A minibinder against the LexA repressor

The surface this binder covered on the bacterial LexA repressor consisted of an exposed strand edge, an adjoining patch of aromatic and aliphatic side chains, and a rim of polar, often charged loops. All structures and binding outcomes here were computed, and none was measured experimentally.

Target sequence: MIDEGRRIPNPPRYANPPHSAGKIPGNGSDMALKCTTDDKLEALRRFYRINRRLPTYSEICRIFGYNSKNAAFRLASKLVEEGYIEKDDSGRLIPIKGRFGLPLVGYVQAGFPTPAEEELIDTLSLDEYLIDNPDASFLLKVSGDSMIEAGIFDGDLVIIDRSMRAKSGDIVLACVDNEWTLKYLRSASGSYELVPANPKYPVIKPQGELTVGGIVKAVIRRYQ

Starting binder, 64 residues: KIEAEFEPYDGNRLVATIKMKDSSDGDKLEAIIIFPPKDEEKFERLKEAAEEGDPNKVLSIVLE

Backbone model:
């Protein structure tokens, strides 16, 4: 029987947004500020993901259907008070570091970002970097060594994206005979095979139905 | 038989953790799905499928 006990992956620290986790939207006269703050923060994060800046007050009005900038100002003030955003010297809204992404630093000069390129990417949200389609993606915790030569080790998390059709050479989540595995997908003569990245294991040639549950887009490994 | 856990993740999001059937070459895979508030209906469908004990329905919903 399924164990009803807690079976978490300990959420990665960055997968557990610190402020939203403990917040129950309350009711108030500024219902948008209390009941929907997390919904509005998600909309601002989406805007930030696309535009790489926070919206102006006018843009906030368009996004949320406000008829006056006072409503946009009240939302921004609440988010400043709660530590999600701040205002720069000109009054523009900017994200507080660590609430919308990490600084992109620590490259060596071997052709990696120069100061001019840092102007293009001064913060990096790992979700935005690693996930192309969040609505079609999920995490998979891996145990086993069948893909060790592809750099997927026991204990890793991988990001699976279901929105794309898999092609030969992709690493896929596949089901054969009701058993799920990670393998390279290989196209051969109009059929598909599943190829481990470990010489200890044989190539799987499905005799029946092969289901591809998605493509591995990233590997996440924590050492601590 | 389905091993699944369903719980609040961070106050606004919901998480499902589902053990997939082990492969014969020793892979053990565990899907971790975080549902934003807009996907609460999918989360409830997944929870209902797990309570019914229907592993094919659970996996189908996971892989949608």

In the starting model, the binder's third strand paired with the target's edge, making backbone hydrogen bonds from K28, E30 and I32 to target S143, K141 and L139. Binder M20, L29, L59 and L63 gathered around target W180, while binder D25 and D27 formed salt bridges with target K183. Each candidate was made from the best design so far, the incumbent, and compared with it.

The first candidate carried P37V, at a binder loop proline with no persistent target contact. Predicted affinity was essentially unchanged, and the starting design stayed. The binder shifted on the target, but the valine found no lasting partner either.

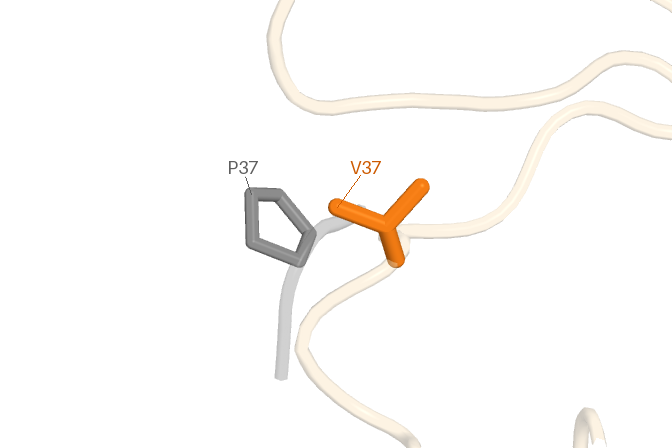
P37V with the old binder overlaid on the new pose, old side chain gray and new orange; target residues, blue in close-ups, are too distant to appear. Only one of the repeated predictions is pictured each time, with dashes for its possible hydrogen bonds; the text counts only contacts that most of the models share.

K1M replaced the binder's first residue, which also had no lasting hold on the target. This made no appreciable difference to predicted binding and was not kept. The methionine was as uninvolved as the lysine.

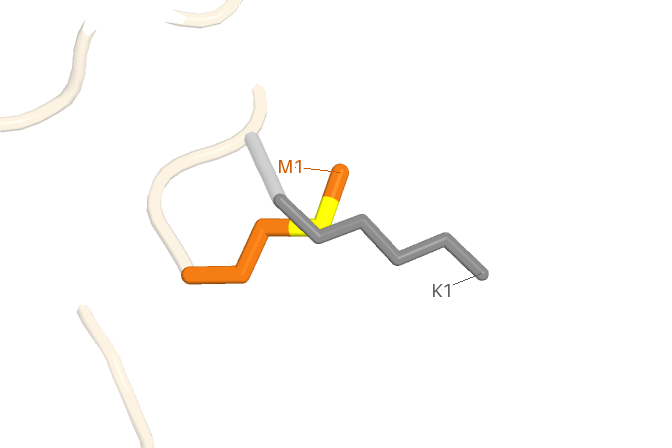
K1M with the old binder overlaid on the new pose and no target residue near enough to draw.

Next came E5Y in the first strand together with P37H, both at positions without stable target contacts. The pair was predicted to diminish binding. The binder could no longer be placed reliably, and the contacts offered no explanation.

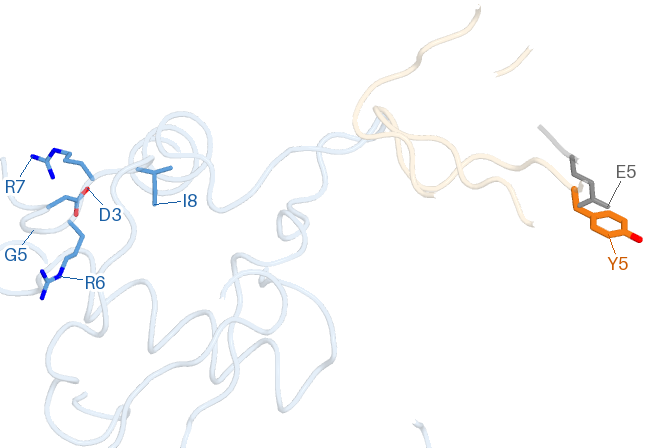
E5Y with target D3, R6, R7 and I8.

G11Y put a tyrosine in place of a loop glycine that did not engage the target. Predicted affinity was lower, and the binder's placement became uncertain. Glycine can adopt backbone angles that tyrosine disfavors, so the cost may have arisen within the binder's own fold.

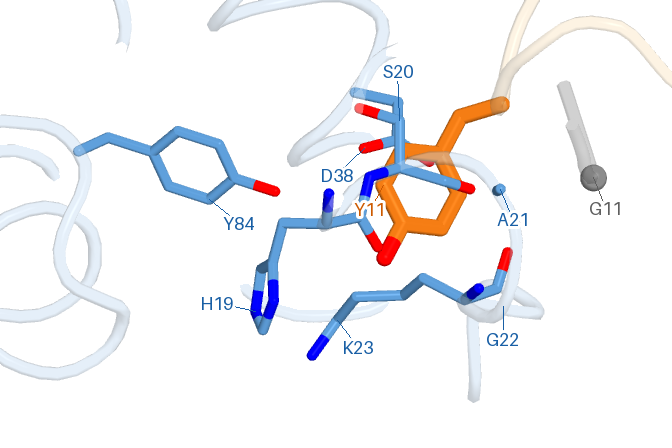
G11Y overlaid on the earlier design's pose, near target H19, S20, K23 and Y84.

I32L altered a third-strand residue that both hydrogen-bonded to the backbone of target L139 and packed against that residue. The mutation was predicted to diminish binding. No dependable arrangement emerged, but isoleucine's beta branch favors an extended backbone, and leucine may have supported the paired strand less well.

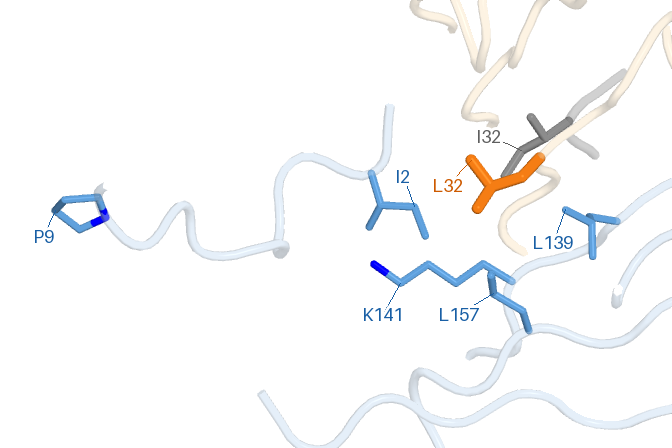
I32L with target L139, K141 and L157.

On the same strand, K28I replaced a lysine whose contact was a main-chain hydrogen bond with target S143. Predicted affinity was much higher, and this candidate became the incumbent. The isoleucine kept that bond while the binder shifted: its D22 now hydrogen-bonded to target T181 in place of its D27, and its S24 let go of target E179. With no new contact from the side chain itself, a plausible reading was that beta branching steadied the pairing strand.

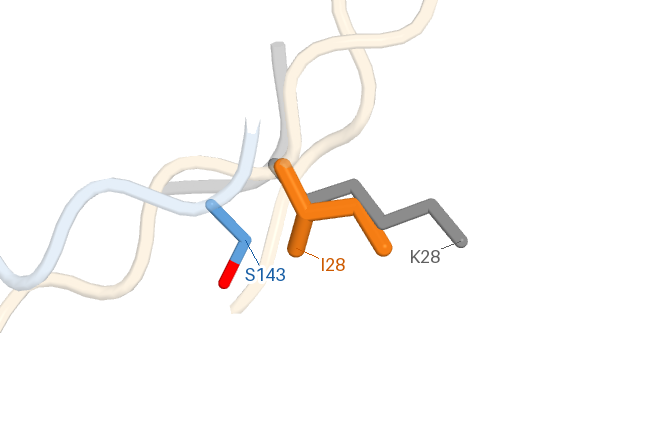
K28I beside target S143.

The next candidate combined L29F and D54Q. Binder L29 nestled among target L140, V142, W180, T181 and L182, whereas D54, in a loop, only grazed target N178. Together the mutations were predicted to diminish binding. Phenylalanine kept the same neighbors and glutamine held none, while binder A31 lost touch with target F138 and W180. The larger ring may have lifted the strand, though its effect was not isolated.

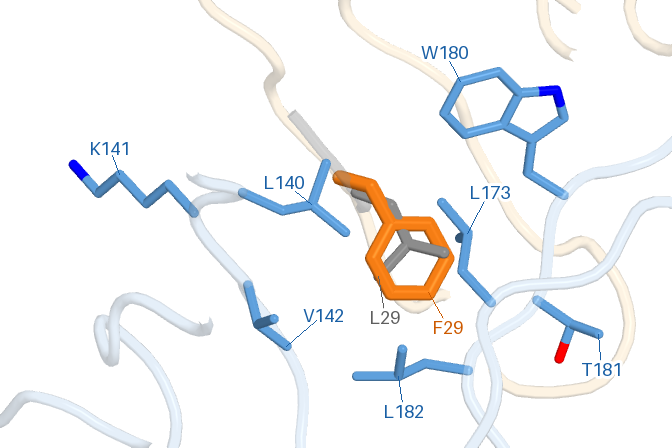
L29F among target L140, V142, W180 and L182.

E30Y and I33V both fell in the third strand, where E30 paired with the backbone of target K141 and I33 rested against target F138. Predicted affinity was far lower. No trustworthy complex resulted; the shorter valine might have covered F138 less well, but the tyrosine could equally have been responsible.

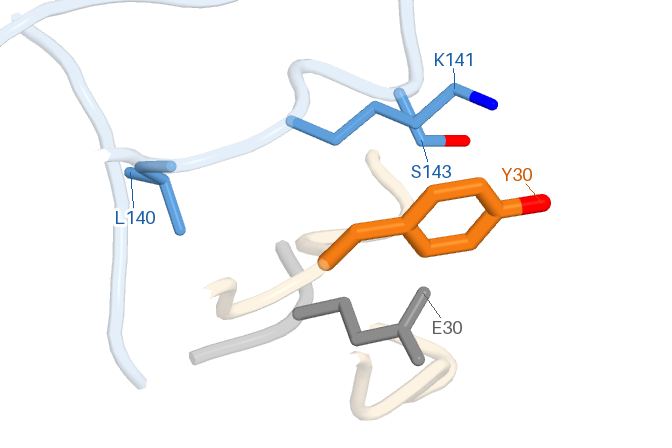
E30Y with target L140, K141 and S143.

S23H changed a loop serine hydrogen-bonded to target E179, and its companion D27K changed an aspartate hydrogen-bonded to target S146 and the D145 backbone. This candidate had lower predicted affinity. The histidine kept a bond to E179 and reached target V176, D177, W180 and I204, but the lysine merely leaned on target S143. Losing the aspartate's hydrogen bonds may have outweighed the added packing.

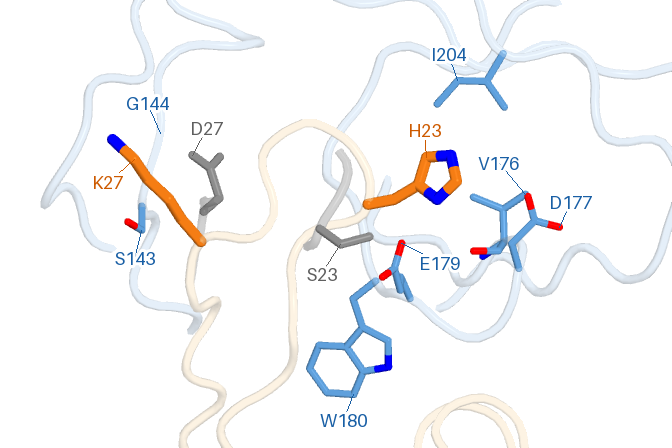
S23H and D27K with the old binder overlaid on the new pose, near target S143, V176, E179 and W180.

S23Y replaced that same serine, this time alongside V62Y in the second helix, where the valine touched target F138 and its backbone bonded to target R162. The combination was predicted to diminish binding. Binder Y23 spread over target V176, E179, W180, T181 and I204, and Y62 added a bond to the target's S137 backbone. However, binder L29 and A31 both came away from W180, suggesting that contacts at the rim had been gained at the center's expense.

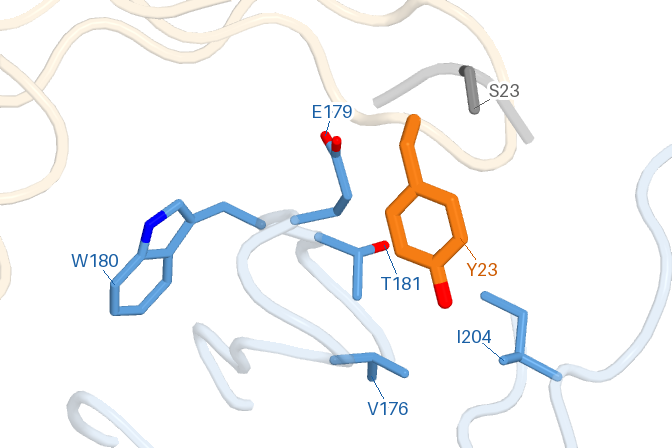
S23Y with target V176, E179, W180, T181 and I204.

D54A removed the aspartate that brushed target N178, while N56M replaced a second-helix asparagine that lay against target C175 and hydrogen-bonded to T211. Predicted affinity came out lower. Alanine made no stable contact, and methionine packed against target C175, W180 and T211 without the hydrogen bond. Binder I32 also lost its backbone bond to target L139, so extra hydrophobic contact apparently failed to compensate for looser strand pairing.

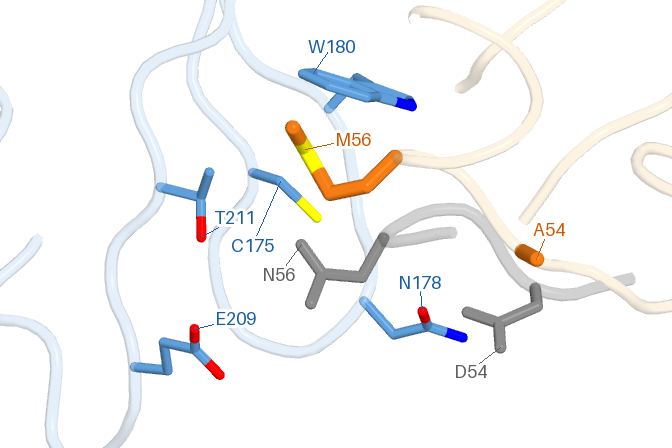
N56M and D54A with target C175, N178, W180 and T211.

L63Q changed a leucine at the end of the second helix, which in the incumbent touched target R162 and G213. It was predicted to boost binding and was carried forward. The glutamine retained only the G213 contact, while binder I18 now reached target W180. A polar side chain may have suited this edge and let the core settle, although the local contacts did not explain the gain.

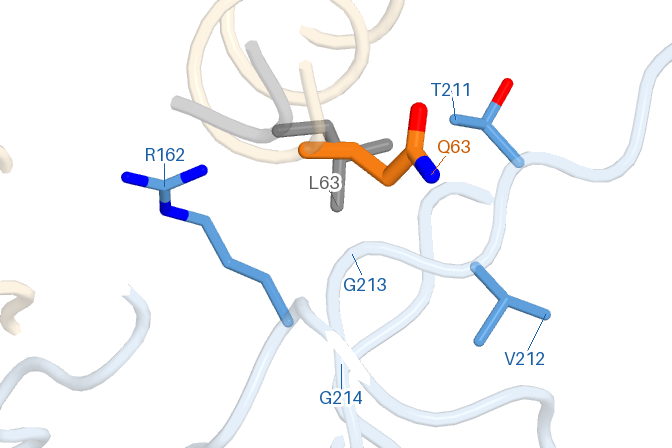
L63Q with target R162, V212 and G213.

D22Y and V62F came next. Binder D22, in the second strand, sat near the like charge of target E179 but hydrogen-bonded to T181 and formed a salt bridge with K183; binder V62 met target F138 and R162. The pair was predicted to diminish binding sharply, and the binder had no well-defined position. Loss of the aspartate's polar bonds, crowding by a ring at 62, or both could have been the cause.

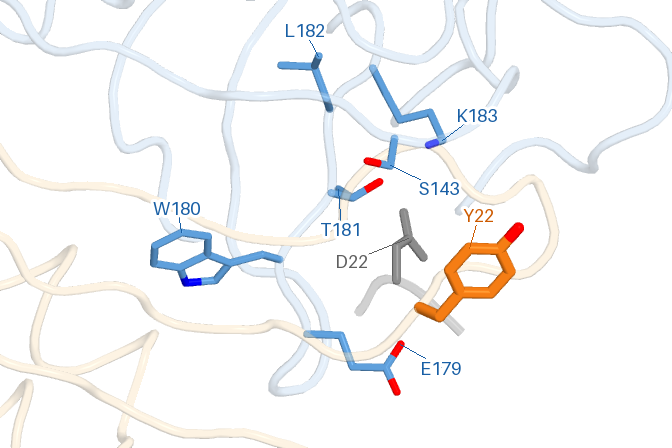
D22Y overlaid on the earlier design's pose, with target E179, T181 and K183.

Another candidate joined M20L to N56Y. The second-strand methionine lay on target W180, and the asparagine touched target C175 while hydrogen-bonding to E209 and T211. Predicted affinity fell far below the incumbent's. The complex was too uncertain to interpret, though a branched leucine or a bulky tyrosine could each have fitted poorly around W180.

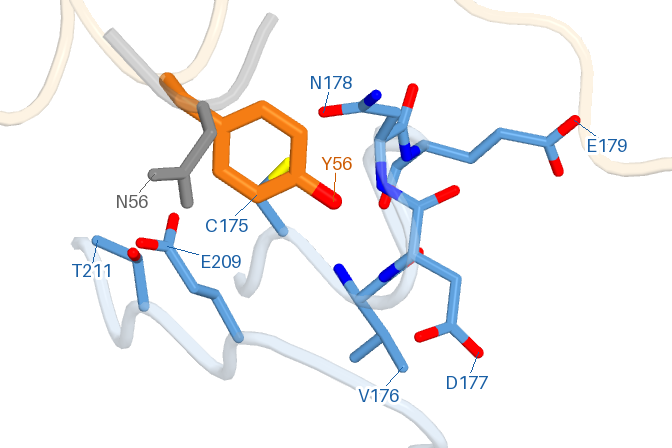
N56Y overlaid on the earlier design's pose, with target C175, N178, E209 and T211.

D27R, made alone, reversed the charge of the aspartate that lay against target G144 and bonded to S146 and the D145 backbone. It was predicted to diminish binding greatly, leaving no reliable placement. Although target D145 is acidic, this loop seemed to need a compact hydrogen-bond acceptor more than an opposite charge, consistent with the earlier candidate containing D27K.

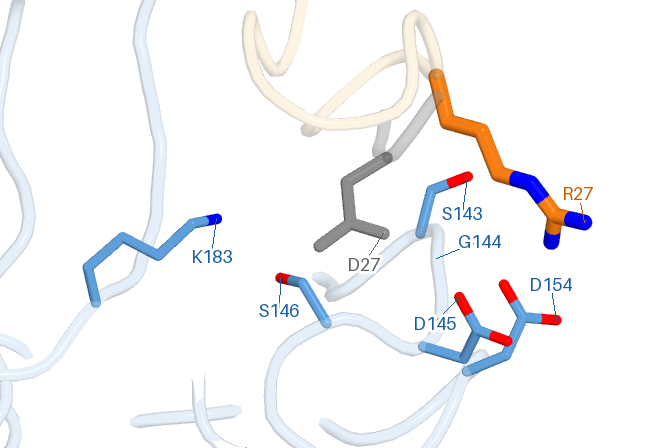
D27R with target G144, D145, S146 and K183.

P55Y replaced the proline at the start of the second helix, which touched target N178 and made a backbone hydrogen bond to W180. Predicted affinity was much lower. The tyrosine still met N178, but the hydrogen bond disappeared, binder I18 left W180, and binder Q63 moved from target G213 to R162. Proline's small, rigid ring had probably helped seat the helix.

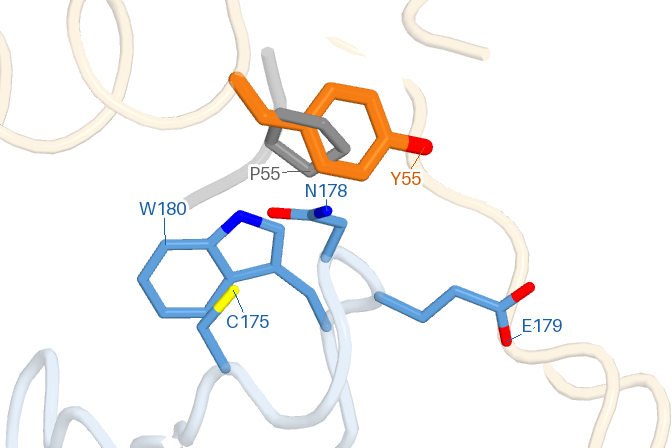
P55Y with target C175, N178, E179 and W180.

S23K and N56H changed the loop serine bonded to target E179 and the helix asparagine that met target C175, E209 and T211. They were predicted to boost binding, and both were kept. The lysine formed a salt bridge with E179. The histidine preserved the T211 hydrogen bond, added one to the target's N178 backbone, and packed against C175, V176, N178 and E209. Both looked chemically favorable, but neither could be credited alone.

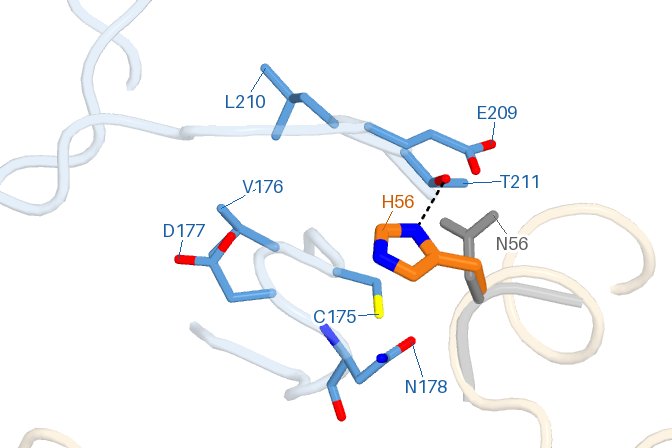
N56H with target C175, V176, N178, E209 and T211.

The best design overall thus carried S23K, K28I, N56H and L63Q, with a confidently modelled interface and much higher predicted affinity than the start.

Final binder: KIEAEFEPYDGNRLVATIKMKDKSDGDILEAIIIFPPKDEEKFERLKEAAEEGDPHKVLSIVQE

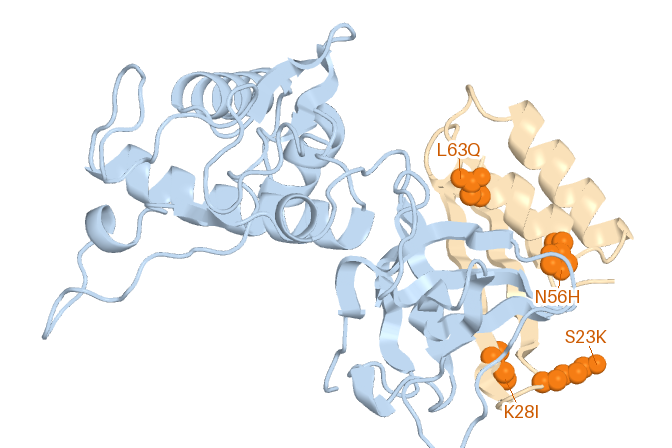
The final complex, target pale blue and binder pale orange, with side chains that differ from the start as orange spheres.

The predictions favored a binder that paired its residues 28, 30 and 32 with the target's strand edge, with beta-branched isoleucine at 28 and 32. Beside that strand, the favored design covered target W180 and F138 with nonaromatic hydrophobic residues: I18, M20, L29, A31, I33, V58, L59 and V62, with P55 seating the helix. At the rim, it used aspartates at 22 and 25 facing target K183, aspartate at 27 for target S146, lysine at 23 opposite target E179, a hydrogen-bonding histidine at 56, and glutamine at 63.

The predictions argued against a positive charge at binder position 27, leucine at 32, and tyrosine at 11 or 55. Aromatic rings at 22, 23, 29, 30 and 62, and methionine or tyrosine at 56, were disfavored more tentatively, having appeared only in paired mutations. Added contacts did not raise predicted affinity when the strand pairing or the packing around target W180 gave way.